The surface in question on 8-oxo-dGTP diphosphatase, an enzyme from Actinomycetes, is formed by several strands, the loops around them and a short stretch of helix. It mixes aliphatic and aromatic side chains with acidic and basic ones. The binder is an 80-residue helical minibinder. All structures here are computed, and every effect on binding is a prediction drawn from them, not a measurement.

Target sequence: MTPRADRIVVVGAALFDGGRLLAARRSAPADLAGRWELPGGKVEPGERPEDALARELREELGVDAEPVGRVPGEWPLRAPYVLRVWTARLRPGSPAPRPLQDHDELRWLTPDEIWDVAWLDQDVPAVREALARSGAGLPGHTAASRGVSNTQGTASNPQGPAAARQPRDPGS

Starting binder sequence: PPPPELTEAEKRALRHMMEKPDPRAVEGEESAARIQAVLEAMAAEFGVSLAELDRILSAPGEPTSPEARRIKRRYERILR

In silico complex, binder last:
Amino acid sequence: MTPRADRIVVVGAALFDGGRLLAARRSAPADLAGRWELPGGKVEPGERPEDALARELREELGVDAEPVGRVPGEWPLRAPYVLRVWTARLRPGSPAPRPLQDHDELRWLTPDEIWDVAWLDQDVPAVREALARSGAGLPGHTAASRGVSNTQGTASNPQGPAAARQPRDPGS
Amino acid sequence: PPPPELTEAEKRALRHMMEKPDPRAVEGEESAARIQAVLEAMAAEFGVSLAELDRILSAPGEPTSPEARRIKRRYERILR
């Protein structure tokens, strides 16, 4: 474990939308190209980590996102860097993510697809912890899945007073 | 003790790391360890932390102090 007094924090975003996690495929350098990561970047001197997260997501993906909560833990990267992760969400009105720098592909992964991409080795434990804390990425976790599966009929109150809609016998 | 000798590929990797710093850029385990050993040896030689060394070596432009200048000069000799 790296002594914390001399580490440089890298923030990573577990960005969730509709129960799906955003993964970003690196385009460079050659050793990382084709591998997937949680998007983010270095905290600059004097910058709060949460501000760095929002800034990096804007720069790399073109989105307006906000941190939601800190994922417990930290994970070593190349010294002196250490990865810390926040769950994040898109603000209302945010543009859709686009790979503006350092990435050449983005994917919104469902819980069943999380491990379908070749994550960078050092990101894997952070992805695991982010999924465990969010409740959105585990197979069989019902909160996000139920919400998605139940949204087909989005009509709300128009049928609230459906007084006589129920003459149907059970034979349908 | 003298820093480990880097291969030409390792020198290129180290140069790239500092010109376009990427915290996730990890070479093969053996090369990463050799590069790390060189950085640790430099940090010890100049009495600075690894974080400070990283900031000095990755900073654009002219060094801001005589110490940073000595460190960058040493670094350039290693990459030669």
């Amino acid at each position: 474990m790296t002594p914390r007094a001399d580490r440089i924090v890298v923030v990573g975003a577990a960005l969730f939308d509709g129960g799906r996690l955003l993964a970003a495929r690196r385009s460079a350098p050659a050793d990382l190209a084709g591998r997937w990561e949680l998007p983010g970047g270095k905290v600059e001197p004097g910058e709060r980590p949460e501000d760095a997260l929002a800034r990096e997501l804007r720069e790399e993906l073109g989105v307006d996102a906000e941190p939601v909560g800190r994922v417990p833990g930290e994970w070593p990267l190349r010294a002196p860097y250490v990865l810390r992760v926040w769950t994040a969400r898109l603000r209302p009105g945010s543009p859709a993510p686009r790979p503006l720098q350092d990435h050449d592909e983005l994917r919104w992964l469902t819980p069943d697809e999380i491990w379908d991409v070749a994550w960078l080795d050092q990101d894997v434990p952070a992805v695991r912890e982010a999924l465990a804390r969010s409740g959105a990425g585990l197979p069989g976790h019902t909160a996000a899945s139920r919400g998605v599966s139940n949204t087909q009929g989005t009509a709300s109150n128009p049928q609230g007073p459906a007084a006589a809609r129920q003459p149907r016998d059970p034979g349908s | 003790p003298p820093p480990p000798e880097l291969t030409e590929a390792e020198k290129r990797a180290l140069r790239h790391m500092m010109e376009k710093p990427d915290p996730r850029a990890v070479e093969g385990e053996e090369s990463a360890a050799r590069i790390q050993a060189v950085l640790e040896a430099m940090a010890a030689e100049f009495g600075v932390s690894l974080a400070e060394l990283d900031r000095i070596l990755s900073a654009p432009g002219e060094p801001t102090s005589p110490e940073a200048r000595r460190i960058k000069r040493r670094y350039e000799r290693i990459l030669r």

The starting binder has no reliably predicted position on the target. It serves as the first incumbent, the best design so far, from which each new design is made and against which it is compared.

In the modeled complex, the E27D design binds about as favorably as the incumbent. The mutation shortens an acidic side chain in a binder loop by one methylene and keeps its charge. Neither version settles into a dependable pose, so there are no contacts to compare, and the starting sequence stays.

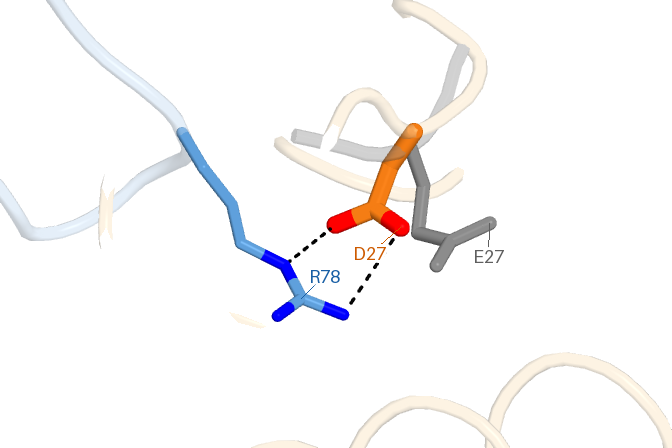
E27D near target R78, with the old binder laid onto the new pose; in close-ups the old side chain is gray, the new one orange and target residues blue. In every panel, a dashed line is a polar contact in that particular model; only those that persist from model to model count as bonds in the text.

For L50E, the computed result is essentially unaltered binding. A hydrophobic side chain in binder helix 3 becomes a carboxylate, but the binder's placement is uncertain both before and after. The mutation is not kept.

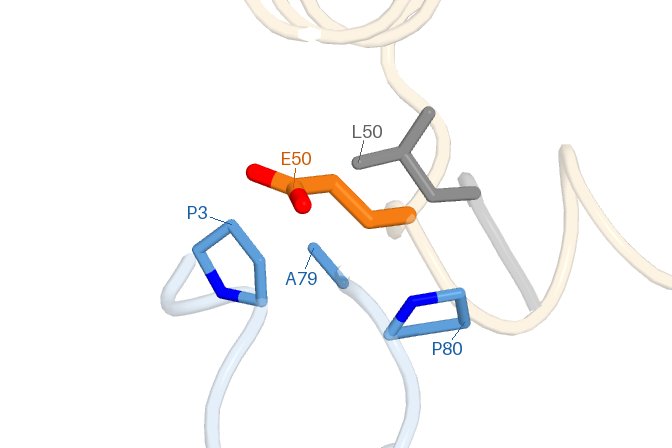
L50E with target P3, A79 and P80.

The S49E design is compared with the incumbent, and its predicted binding is about equivalent. Replacing a small hydroxyl side chain with a longer, charged one in this binder loop leaves the pose unresolved, and serine remains.

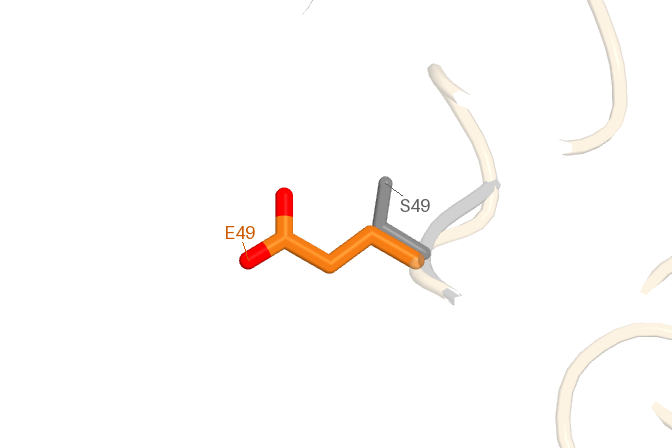
S49E, with the old binder laid onto the new pose and no target residue near enough to draw.

The A9S mutation looks like an improvement in predicted binding. The binder now takes up a defined pose, in which S9 in helix 1 only grazes target D31. So marginal a contact does not explain the gain, and the added hydroxyl may act indirectly. A9S becomes the incumbent.

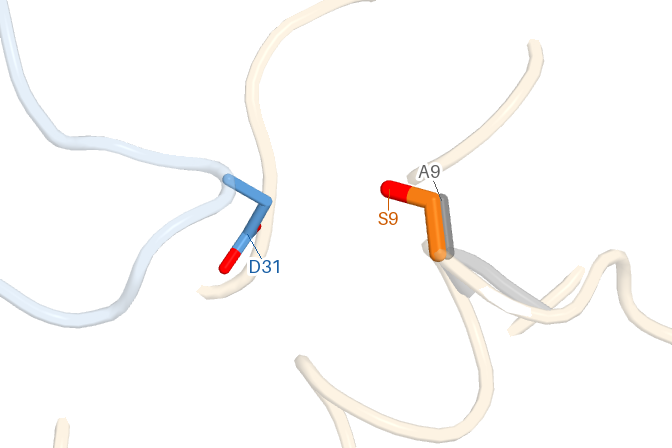
A9S with target D31, the old binder laid onto the new pose.

Modeled with the target, the K20P/A25E design binds less favorably than the incumbent. Beforehand, binder K20 in helix 1 forms a salt bridge with target D102, and binder A25, in a loop, rests against target R78. Afterward the binder cannot be placed with confidence. Proline removes both the positive charge and a backbone amide hydrogen, while glutamate adds bulk and charge at a small contact. Either could be responsible, and both are dropped.

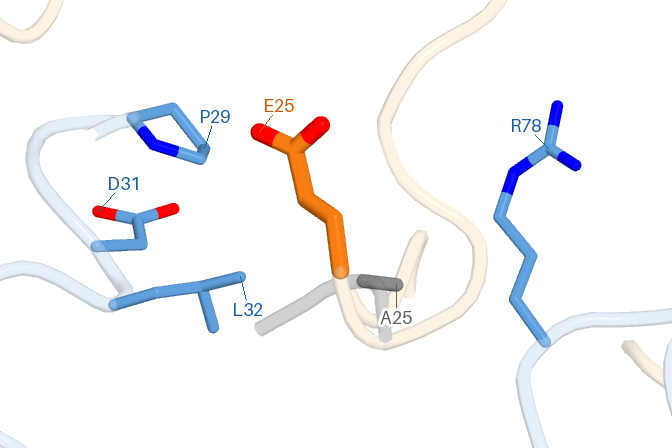
A25E with target P29, D31, L32 and R78.

For A51L, the computation gives weaker binding. In the incumbent, A51 in helix 3 sits against target D6 and P80, whereas the leucine design has no dependable pose. The helix probably approaches the target too closely here to accommodate a larger, branched side chain. Alanine is retained.

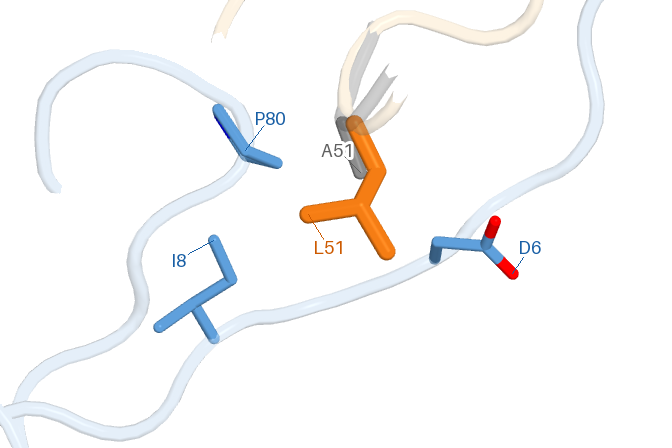
A51L with target D6, I8 and P80, the variant laid onto the earlier design's pose.

Set against the incumbent, the H16M design is judged worse in predicted binding. Binder H16 in helix 1 lies against target P29, and with methionine the pose becomes uncertain. Flat rings often stack well on proline, so a flexible, linear side chain may be a poor substitute despite being more hydrophobic. The incumbent still carries A9S alone.

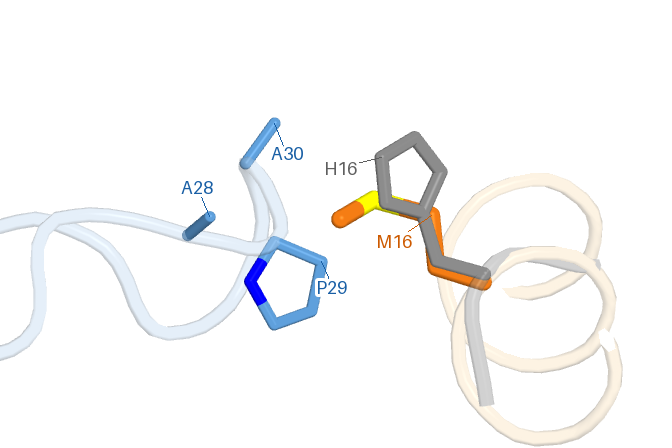
H16M with target A28, P29 and A30, the variant laid onto the earlier design's pose.

The E27G mutation appears to be a step forward in modeled binding. Binder E27 contacts target R35 and L120 and forms a salt bridge with R35, but it also lies near the like charge of target D121. G27 gives these up for a backbone hydrogen bond to target D31.

The surrounding binder loop shifts too. Its R24 trades contact with target L120 for a backbone hydrogen bond to target Q122, its A25 gains target P29 and L32, and its V26 leaves target D31. Relief of charge repulsion and the backbone freedom of glycine may both help; the earlier aspartate, tried before a pose emerged, offers neither. The incumbent is now A9S/E27G.

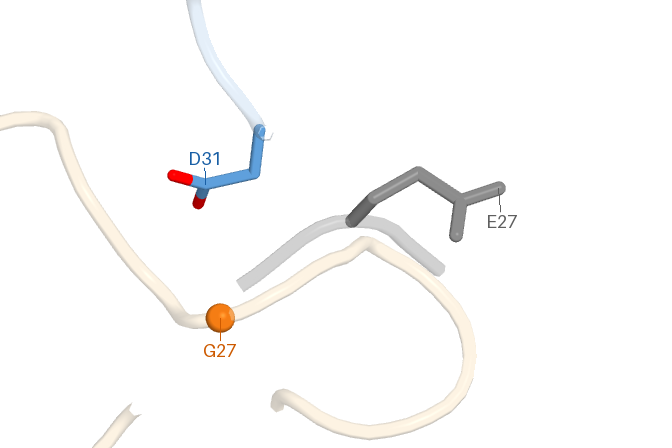
E27G with target D31, the old binder laid onto the new pose.

In the predicted complex, the A37R design binds about as well as the incumbent. Neither alanine nor arginine at this position in binder helix 2 makes a persistent contact with the target, which plausibly explains why the added length and charge matter so little. The mutation is not carried forward.

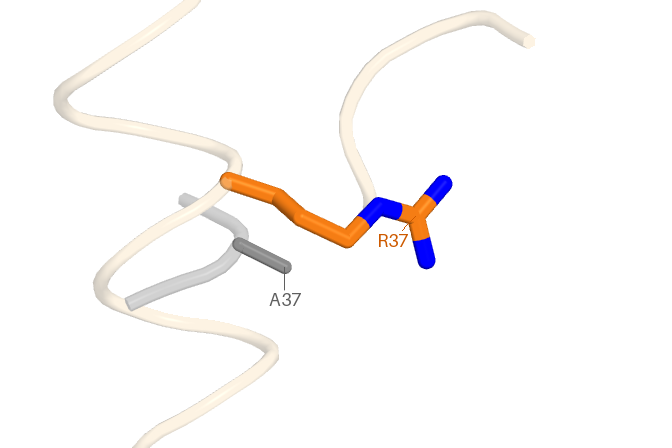
A37R, with no target residue close enough to be shown.

The computed effect of P23F is tighter binding. In the binder loop, P23 contacts target V10, K42 and Y81 and shares a backbone-to-backbone hydrogen bond with target R78. F23 keeps V10 and Y81, gives up K42 and the hydrogen bond, and reaches target G41 and L77. These strand residues offer a largely nonpolar surface, which a phenyl ring probably covers better than proline does.

Elsewhere, binder K20 gains a salt bridge with target D102, and binder R24 and V26 return to target L120 and D31, respectively. R24 loses its contact with target L77 and its hydrogen bond to Q122, and binder A25 leaves target P29. P23F joins the incumbent.

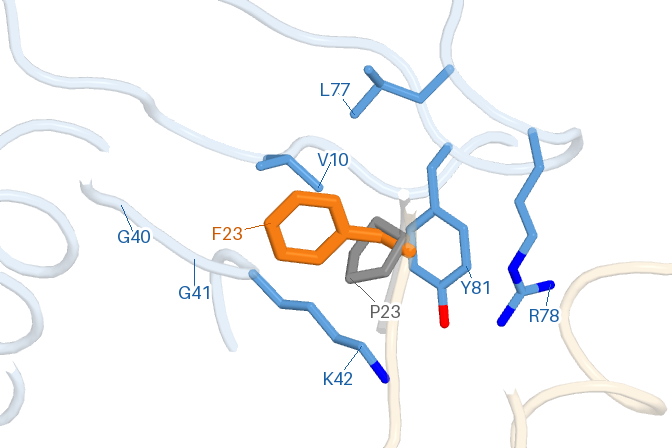
P23F with target V10, G40, G41, K42, L77, R78 and Y81.

The M18F design is weighed against the incumbent, and its predicted binding is worse. Methionine and phenylalanine at this position in binder helix 1 both merely brush target R78. The ring adds no interface contact, and the contacts do not account for the loss. Methionine stays.

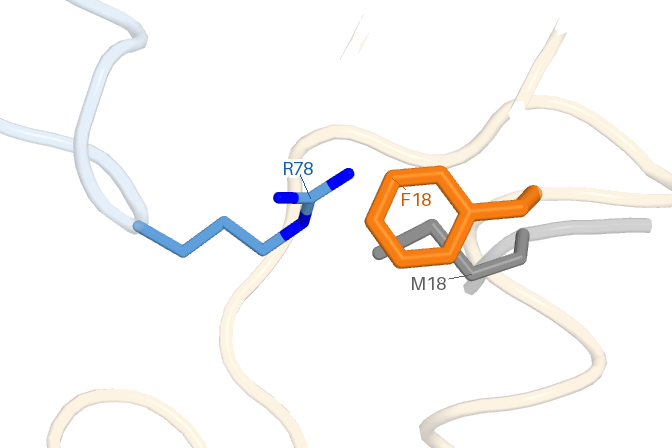
M18F with target R78.

The M18F/L39V design looks like a step backward in predicted binding. Binder M18 and L39, the latter in helix 2, each touch target R78 lightly, and neither replacement holds a steady contact with the target. Shortening residue 39 therefore does not rescue M18F, although the effect of L39V alone is unknown. Neither mutation is kept.

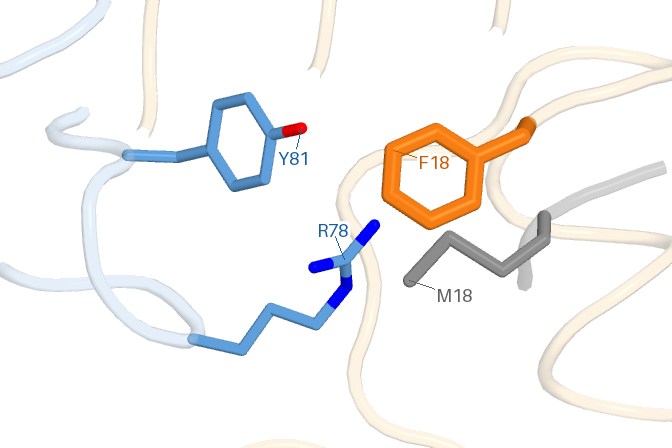
M18F in the double mutant, with target R78 and Y81.

In models of the complex, the R24L/L50R design binds far less favorably than the incumbent. Binder R24 forms salt bridges with target E37 and D123 and lies along target L32 and L120, despite the nearby positive charge of target R26. Binder L50 rests on target P80. With both mutations, no reliable pose remains.

Leucine cannot pair with the two carboxylates, and arginine at position 50 brings charge to a nonpolar contact. Both are plausible causes, and they cannot be separated. The neutral L50E result offers little guidance because it comes from a binder with no defined pose. The incumbent stands.

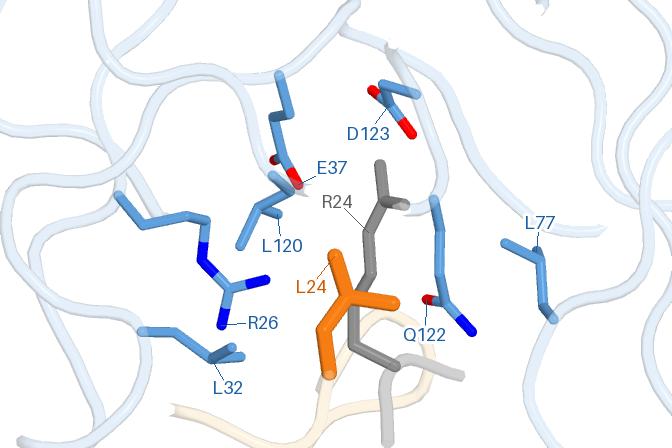
R24L with target R26, L32, E37, L77, L120, Q122 and D123, the variant laid onto the earlier design's pose.

For M17S, the computed binding is much weaker. M17 in binder helix 1 packs against target R78, which serine scarcely reaches, and binder A51 also loses its contact with target P80. The long methionine probably supports the aliphatic part of the arginine, and the change in helix 3 suggests that it helps seat the binder more broadly. M17 is retained.

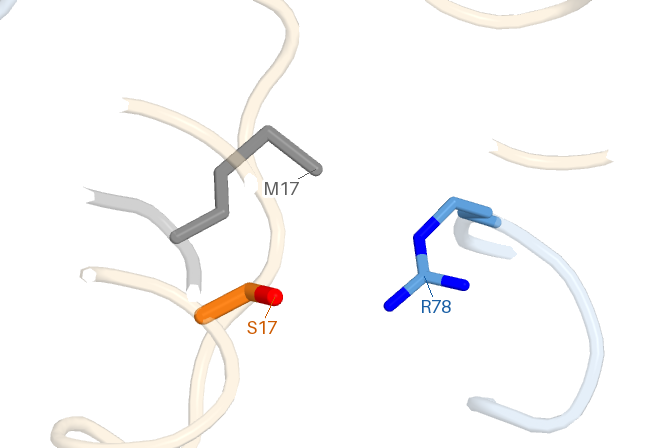
M17S with target R78.

Compared with the incumbent, the F23H design is predicted to bind worse. Binder H23 still contacts target V10, L77 and Y81 and recovers the backbone hydrogen bond with target R78, but it loses target G41. Proline and histidine both make that bond and both rank below phenylalanine, which suggests that a large nonpolar ring is worth more here. F23 stays.

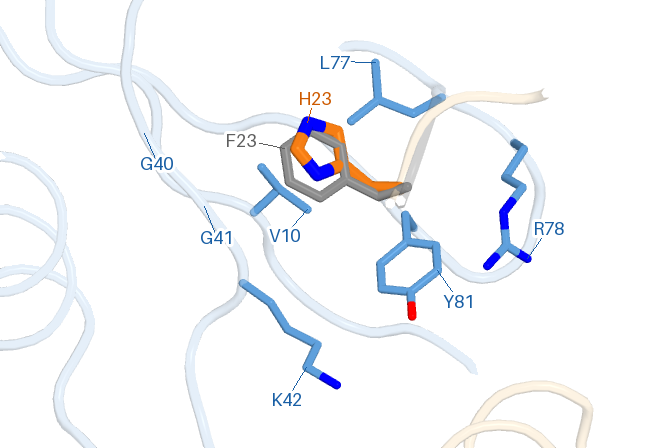
F23H with target V10, G40, G41, K42, L77, R78 and Y81.

The H16W/P21G design emerges as an improvement in predicted binding. Binder W16 covers target A28 as well as the P29 that histidine contacts, consistent with a preference for a flat ring. In the binder loop, P21 only skims target K42, whereas G21 makes a backbone hydrogen bond to it. Binder F23 also gains contact with K42, while the salt bridge from binder K20 to target D102 is lost. The broader ring and the freer backbone may both contribute, but neither is tested alone. Both are carried forward.

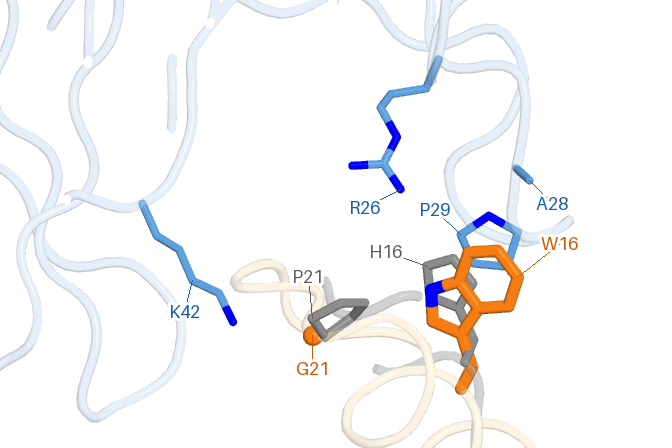
H16W/P21G with target R26, A28, P29 and K42.

The best design overall is A9S/H16W/P21G/P23F/E27G, which has a confidently modeled interface and is predicted to bind far better than the starting binder.

Final binder sequence: PPPPELTESEKRALRWMMEKGDFRAVGGEESAARIQAVLEAMAAEFGVSLAELDRILSAPGEPTSPEARRIKRRYERILR

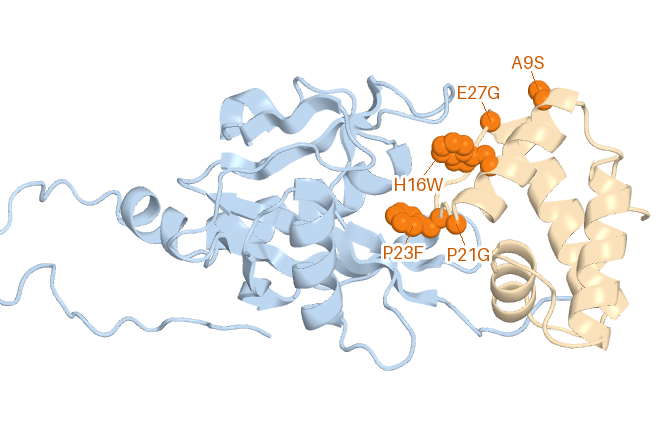
The whole final complex, with the target pale blue, the binder pale orange and side chains that differ from the start shown as orange spheres.

For this target, the predictions favor an interface centered on the binder loop from position 21 to 27. Position 23 does best with a large nonpolar ring against target V10, G41, K42, L77 and Y81. Binder R24 pairs with target E37 and D123, although it is never mutated alone. Glycines at 21 and 27 make backbone hydrogen bonds to target K42 and D31. Two untested binder residues complete the loop's contacts: D22 forms a salt bridge with target R26 and a backbone hydrogen bond to R78, and V26 lies on target P29 and D31.

In the flanking helices, the models favor a broad aromatic side chain at binder position 16 over target A28 and P29, and a long hydrophobic one at 17 against target R78. Helix 3 covers target P80 with L50 and a small residue at 51, which also meets target D6 and I8. Beside them, binder S49 hydrogen-bonds to target D6, and the untested binder D54 forms a salt bridge with target R78 and a hydrogen bond to Y81. Serine is favored at binder position 9 for reasons the contacts leave open.

The predictions argue against shortening binder M17 to serine, enlarging A51 to leucine, and placing histidine at 23, methionine at 16 or phenylalanine at 18. They also disfavor the pairs K20P/A25E and, more strongly, R24L/L50R, while added charge at position 37, which makes no steady target contact, brings no expected benefit.